Engineer: The antibody Fv covers a patch of helices and connecting loops on a HEAT repeat domain-containing protein from Cyanophyceae.

The target sequence is: MGCIITLGNLRNPKAAIPLAECALTYSIDVWQAMEIIRSLRKLPDSPEKETAFKMLLEHPSSVIRQEAATSLMK

The starting Fv is: VH: QVQLQQSGAEVMKPGASVKISCKGTGYTFTDSVMEWVKQRPGHGLERIGEINPRYGAKNYNEKFRGKATFTADKSSKTAYMQLSSLTSEDSAVYYCARIVVETLSALYWGQGTSVTVSS VL: DVLMTQTPLSLPVSLGDQASISCRSSQSLVLSNGESSLEWYLQKPGQSPKLLIYKVSNRASGVPDRFSGSGSGTDFTLKISRVEAEDLGVYYCFQNAHEPPTFGGGTKLEIK

Analyst: All structures and binding effects here come from computation, not measurement. HC and LC mark the antibody's heavy and light chains, and numbering runs sequentially along each chain.

Engineer: HC N52 hydrogen-bonds to the backbone of target E58. What does HC N52I do?

Analyst: It is predicted to impair binding greatly. The antibody shifts position, with the isoleucine against target L57. An isoleucine side chain cannot hydrogen-bond, so the swap may remove an anchor.

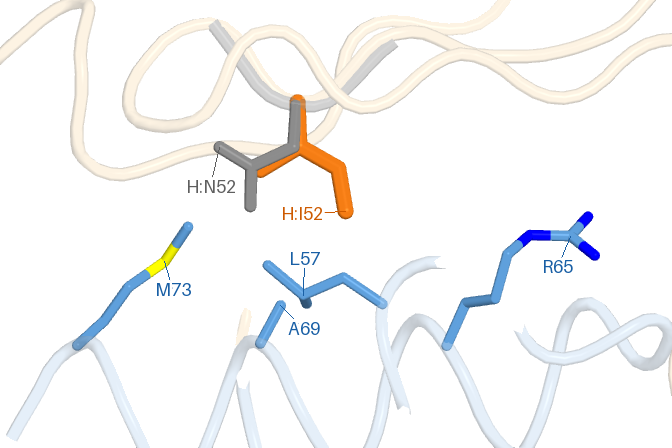
HC N52I near target L57, R65 and M73, with the old binder laid onto the new pose, old side chain gray, new one orange and target residues blue. Only one of the repeated predictions is pictured each time, with dashes for its possible hydrogen bonds; the description keeps to bonds found in a majority of the models.

Engineer: And HC V33D/LC E99L? The valine touches target E58, while the glutamate touches target V30 and hydrogen-bonds to S61.

Analyst: Predicted binding is far weaker, and no reliable placement emerges. Aspartate may repel target E58, and leucine cannot keep the hydrogen bond, but either swap could be responsible.

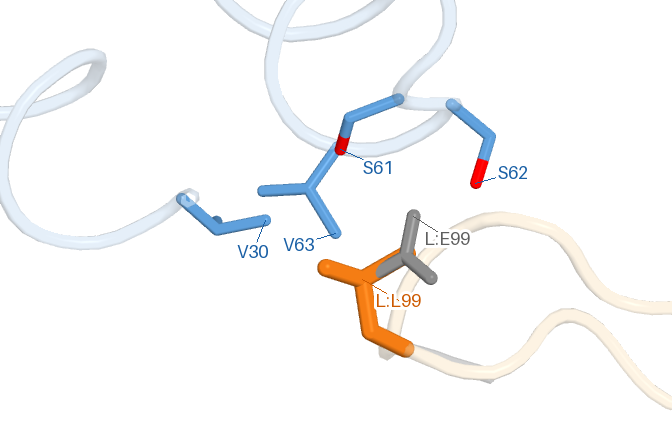
LC E99L, laid onto the earlier pose, near target V30 and S61.

Engineer: HC A57 rests against target L24 and P60. What about HC A57G?

Analyst: That swap is predicted to improve binding, so this candidate becomes the template for further swaps. The glycine forms a backbone-to-backbone hydrogen bond with target L24, and the HC K58 backbone bonds to target S27, although HC R54 loses its salt bridge to target E58. Removing the methyl group probably lets the loop sit closer.

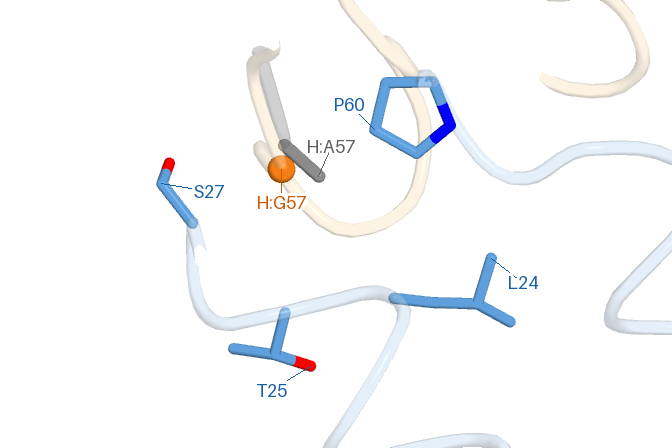
HC A57G beside target L24, S27 and P60.

Engineer: HC Y55R/L104G replaces a tyrosine on target L24 and a leucine on target L57, R65 and Q66. How does it fare?

Analyst: A large loss of binding is predicted. The arginine keeps touching target L24 and forms a salt bridge with E21, while the new glycine's backbone bonds to target Q66. However, the leucine's packing and the HC G57 hydrogen bond disappear, which may outweigh those gains.

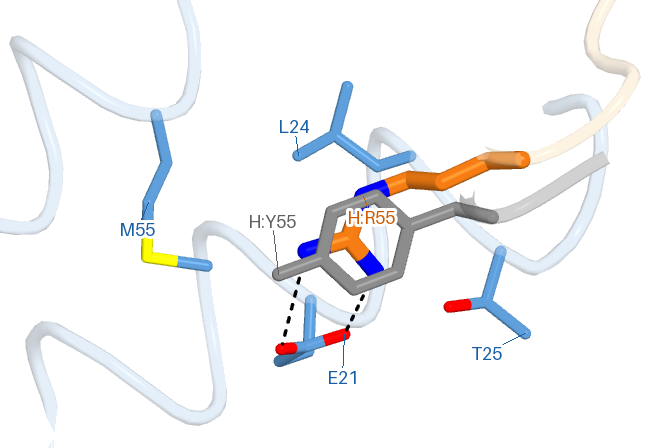
HC Y55R with target E21, L24, T25 and M55.

Engineer: What about HC G57L/I99F? The glycine has that bond to target L24, and the isoleucine lies against target R65.

Analyst: The pair is predicted to impair binding. Leucine touches target L24 and P60 without the backbone bond. Phenylalanine still meets target R65, whose salt bridge moves from HC E50 to HC E35. Added bulk at either site could disturb the fit.

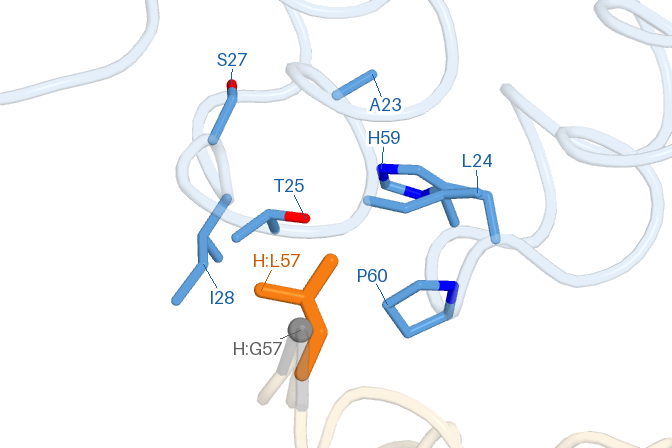
HC G57L among target L24, S27 and P60.

Engineer: In HC V33W/N59L, the valine contacts target E58, and the asparagine contacts target P60 and S61, bonding to the proline's backbone. What happens?

Analyst: Modelled binding falls sharply. The antibody has no dependable pose, so contacts cannot explain the result. Crowding by tryptophan and the loss of asparagine's hydrogen bond are both plausible.

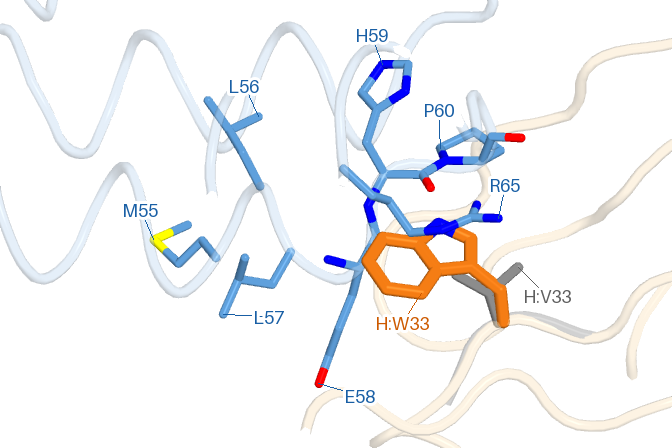
HC V33W, laid onto the earlier pose, near target L57, E58 and P60.

Engineer: And LC L31F/N96S? The leucine sits on target Q66 and T70, and the asparagine also touches Q66.

Analyst: Together they are predicted to improve binding, and both enter the template. Phenylalanine covers target V63, Q66 and E67. Serine bonds through its backbone to target S62 and Q66, and through its side chain to Q66. A closer fit along this helix seems likely, though this candidate cannot separate the swaps.

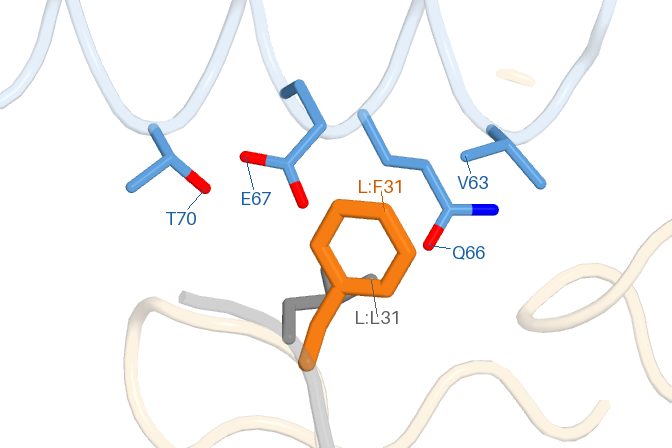
LC L31F against target V63, Q66, E67 and T70.

Engineer: HC L104T/LC F31G changes the leucine on target R65 and Q66 and removes that ring from target V63, Q66 and E67. What follows?

Analyst: This combination is predicted to impair binding. The threonine's backbone bonds to target R65, the glycine only grazes target Q66, and HC E50 loses its salt bridge. Shrinking two hydrophobic side chains probably leaves the helix poorly covered.

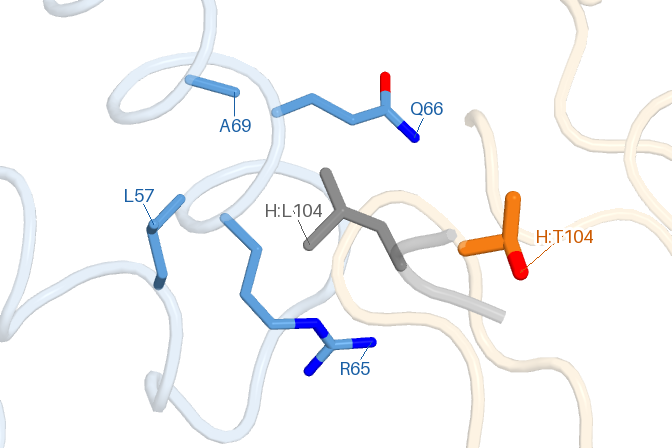
HC L104T near target L57, R65 and Q66.

Engineer: What about LC F31L/E99D, changing the same ring and the glutamate that meets target V30 and S61?

Analyst: Predicted binding is about the same, so the template stays. Leucine contacts target Q66, E67 and T70, while aspartate keeps target V30 but loses the bond to S61. Neither the ring nor that bond appears essential.

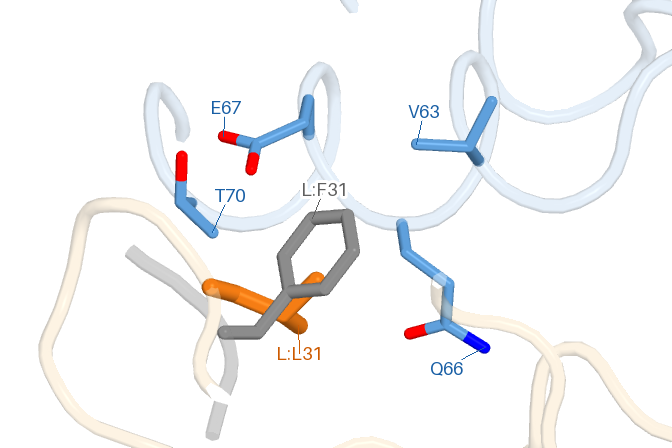
LC F31L beside target V63, Q66, E67 and T70.

Engineer: LC F31L/S96I again replaces the ring, along with the serine bonded to target S62 and Q66. Does that matter?

Analyst: The prediction is essentially unchanged, and neither swap is kept. Leucine touches target Q66, and isoleucine rests against target S62 and Q66 while preserving the backbone bonds. The serine hydroxyl therefore looks dispensable.

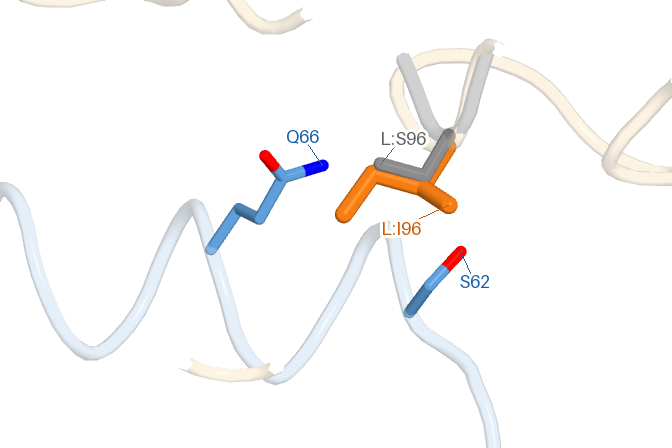
LC S96I with target S62 and Q66.

Engineer: In HC N52T/G57I, the old residues bond to the backbones of target E58 and L24, respectively. What is the outcome?

Analyst: The swaps are predicted to impair binding severely. The antibody sits differently, with threonine brushing target L57 and M73 and isoleucine against target L57 and E58. As with earlier swaps at these positions, losing bonds to the target backbone is a likely cause.

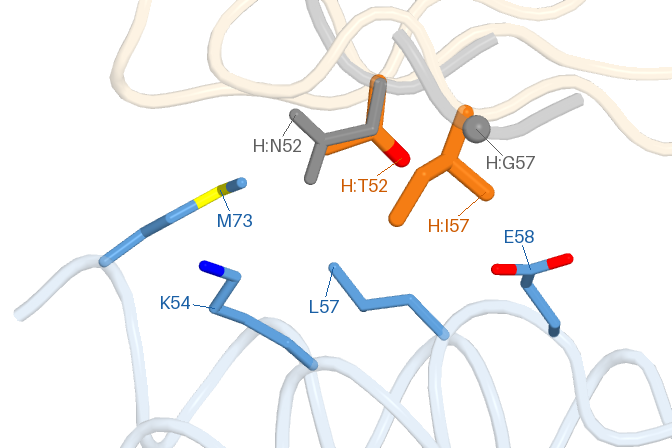
HC N52T/G57I near target L57, E58 and M73, with the old binder laid onto the new pose.

Engineer: How about HC S32G/LC N33D? The serine has no consistent target contact, and the asparagine touches target T70 and M73.

Analyst: This candidate is predicted to improve binding and becomes the template. The glycine's backbone bonds to target E58, and HC R54 regains its salt bridge there. Aspartate keeps the asparagine's contacts. Glycine may help the loop settle around target E58, but a contribution from the new charge cannot be excluded.

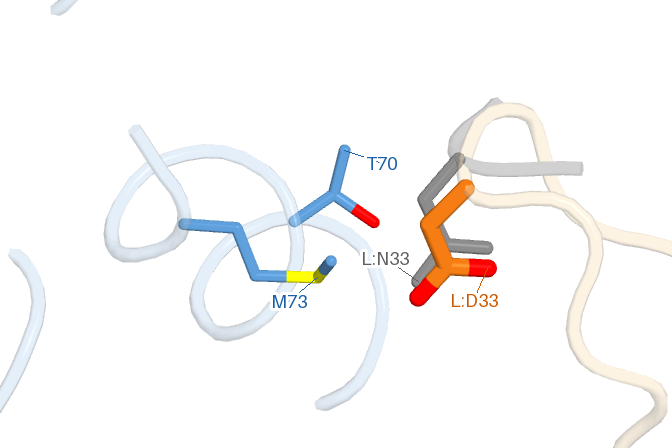
LC N33D beside target T70 and M73.

Engineer: HC G57R/V101I changes the glycine bonded to target L24 and a valine on target L57 and E58. What does it do?

Analyst: Binding is expected to be much weaker. Isoleucine keeps the valine's contacts. Arginine touches target L24 and P60 and bonds to the backbones of target Y26 and I28, but the bonds to target L24 and S27 vanish. Again, a side chain here seems to prevent the loop's close approach.

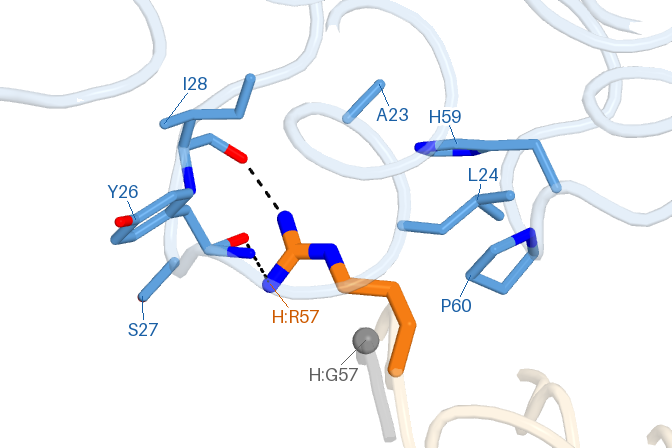
HC G57R among target L24, Y26, I28 and P60.

Engineer: HC E50 touches target P60 and forms a salt bridge with R65. What about HC E50Y?

Analyst: It is predicted to impair binding. Tyrosine contacts both residues but has no negative charge, and HC N59 loses its bond to target P60. Packing apparently cannot replace the charge pair.

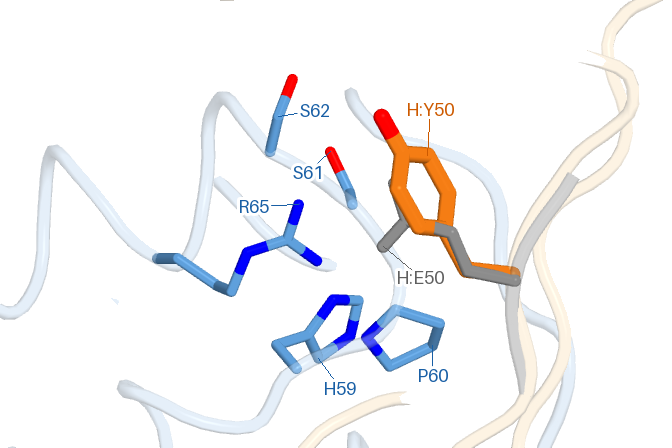
HC E50Y near target P60 and R65.

Engineer: And HC N52S/LC S32R? The asparagine bonds to the backbone of target E58, and the serine just brushes target T70.

Analyst: Computed binding holds roughly level, leaving the template as it is. The new serine only skims target E58 and P60. Arginine forms a salt bridge with target E67 and touches T70 and the like-charged R41. Gains may offset losses, or a small serine may be tolerated where branched side chains are not.

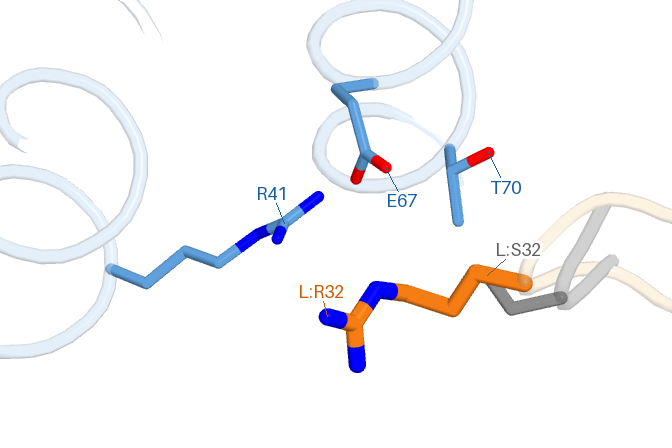
LC S32R with target R41, E67 and T70.

Engineer: Which design comes out best overall?

Analyst: The template carrying HC S32G/A57G and LC L31F/N33D/N96S. It is predicted to bind far better than the starting Fv, with a confidently modelled interface.

Its sequence is: VH: QVQLQQSGAEVMKPGASVKISCKGTGYTFTDGVMEWVKQRPGHGLERIGEINPRYGGKNYNEKFRGKATFTADKSSKTAYMQLSSLTSEDSAVYYCARIVVETLSALYWGQGTSVTVSS VL: DVLMTQTPLSLPVSLGDQASISCRSSQSLVFSDGESSLEWYLQKPGQSPKLLIYKVSNRASGVPDRFSGSGSGTDFTLKISRVEAEDLGVYYCFQSAHEPPTFGGGTKLEIK

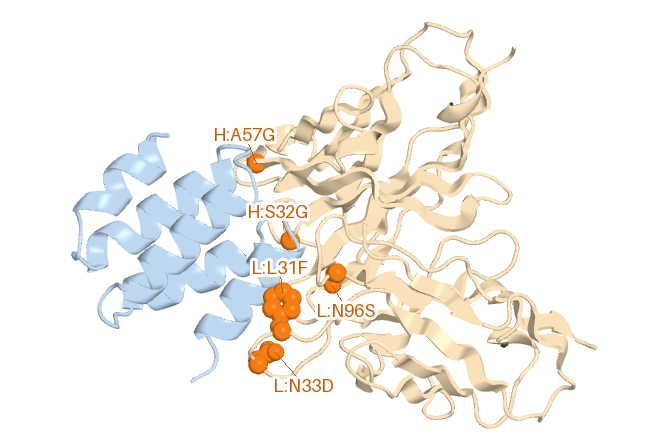
The whole final complex, target pale blue and binder pale orange, with side chains that differ from the start as orange spheres.

Engineer: So what does this target want from a binder?

Analyst: The predictions favor close backbone contact, with glycine at HC 57 beside target L24 and probably at HC 32 beside target E58. They favor complementary charges, HC E50 for target R65 and HC R54 for target E58. Asparagines at HC 52 and 59 bond to the target backbone, though serine may serve at 52.

Hydrophobic cover comes from HC Y55, HC L104 and either phenylalanine or leucine at LC 31. LC 96 accepts serine or isoleucine, and LC 99 either acidic residue.

The predictions argue against side chains at HC 57, branching near the backbone at HC 52 and trading the HC 50 charge for a ring. Paired swaps also warn, less specifically, against acid or bulk at HC 33 and against shrinking HC 104. A new salt bridge or hydrogen bond need not improve predicted binding when existing packing and backbone bonds are lost.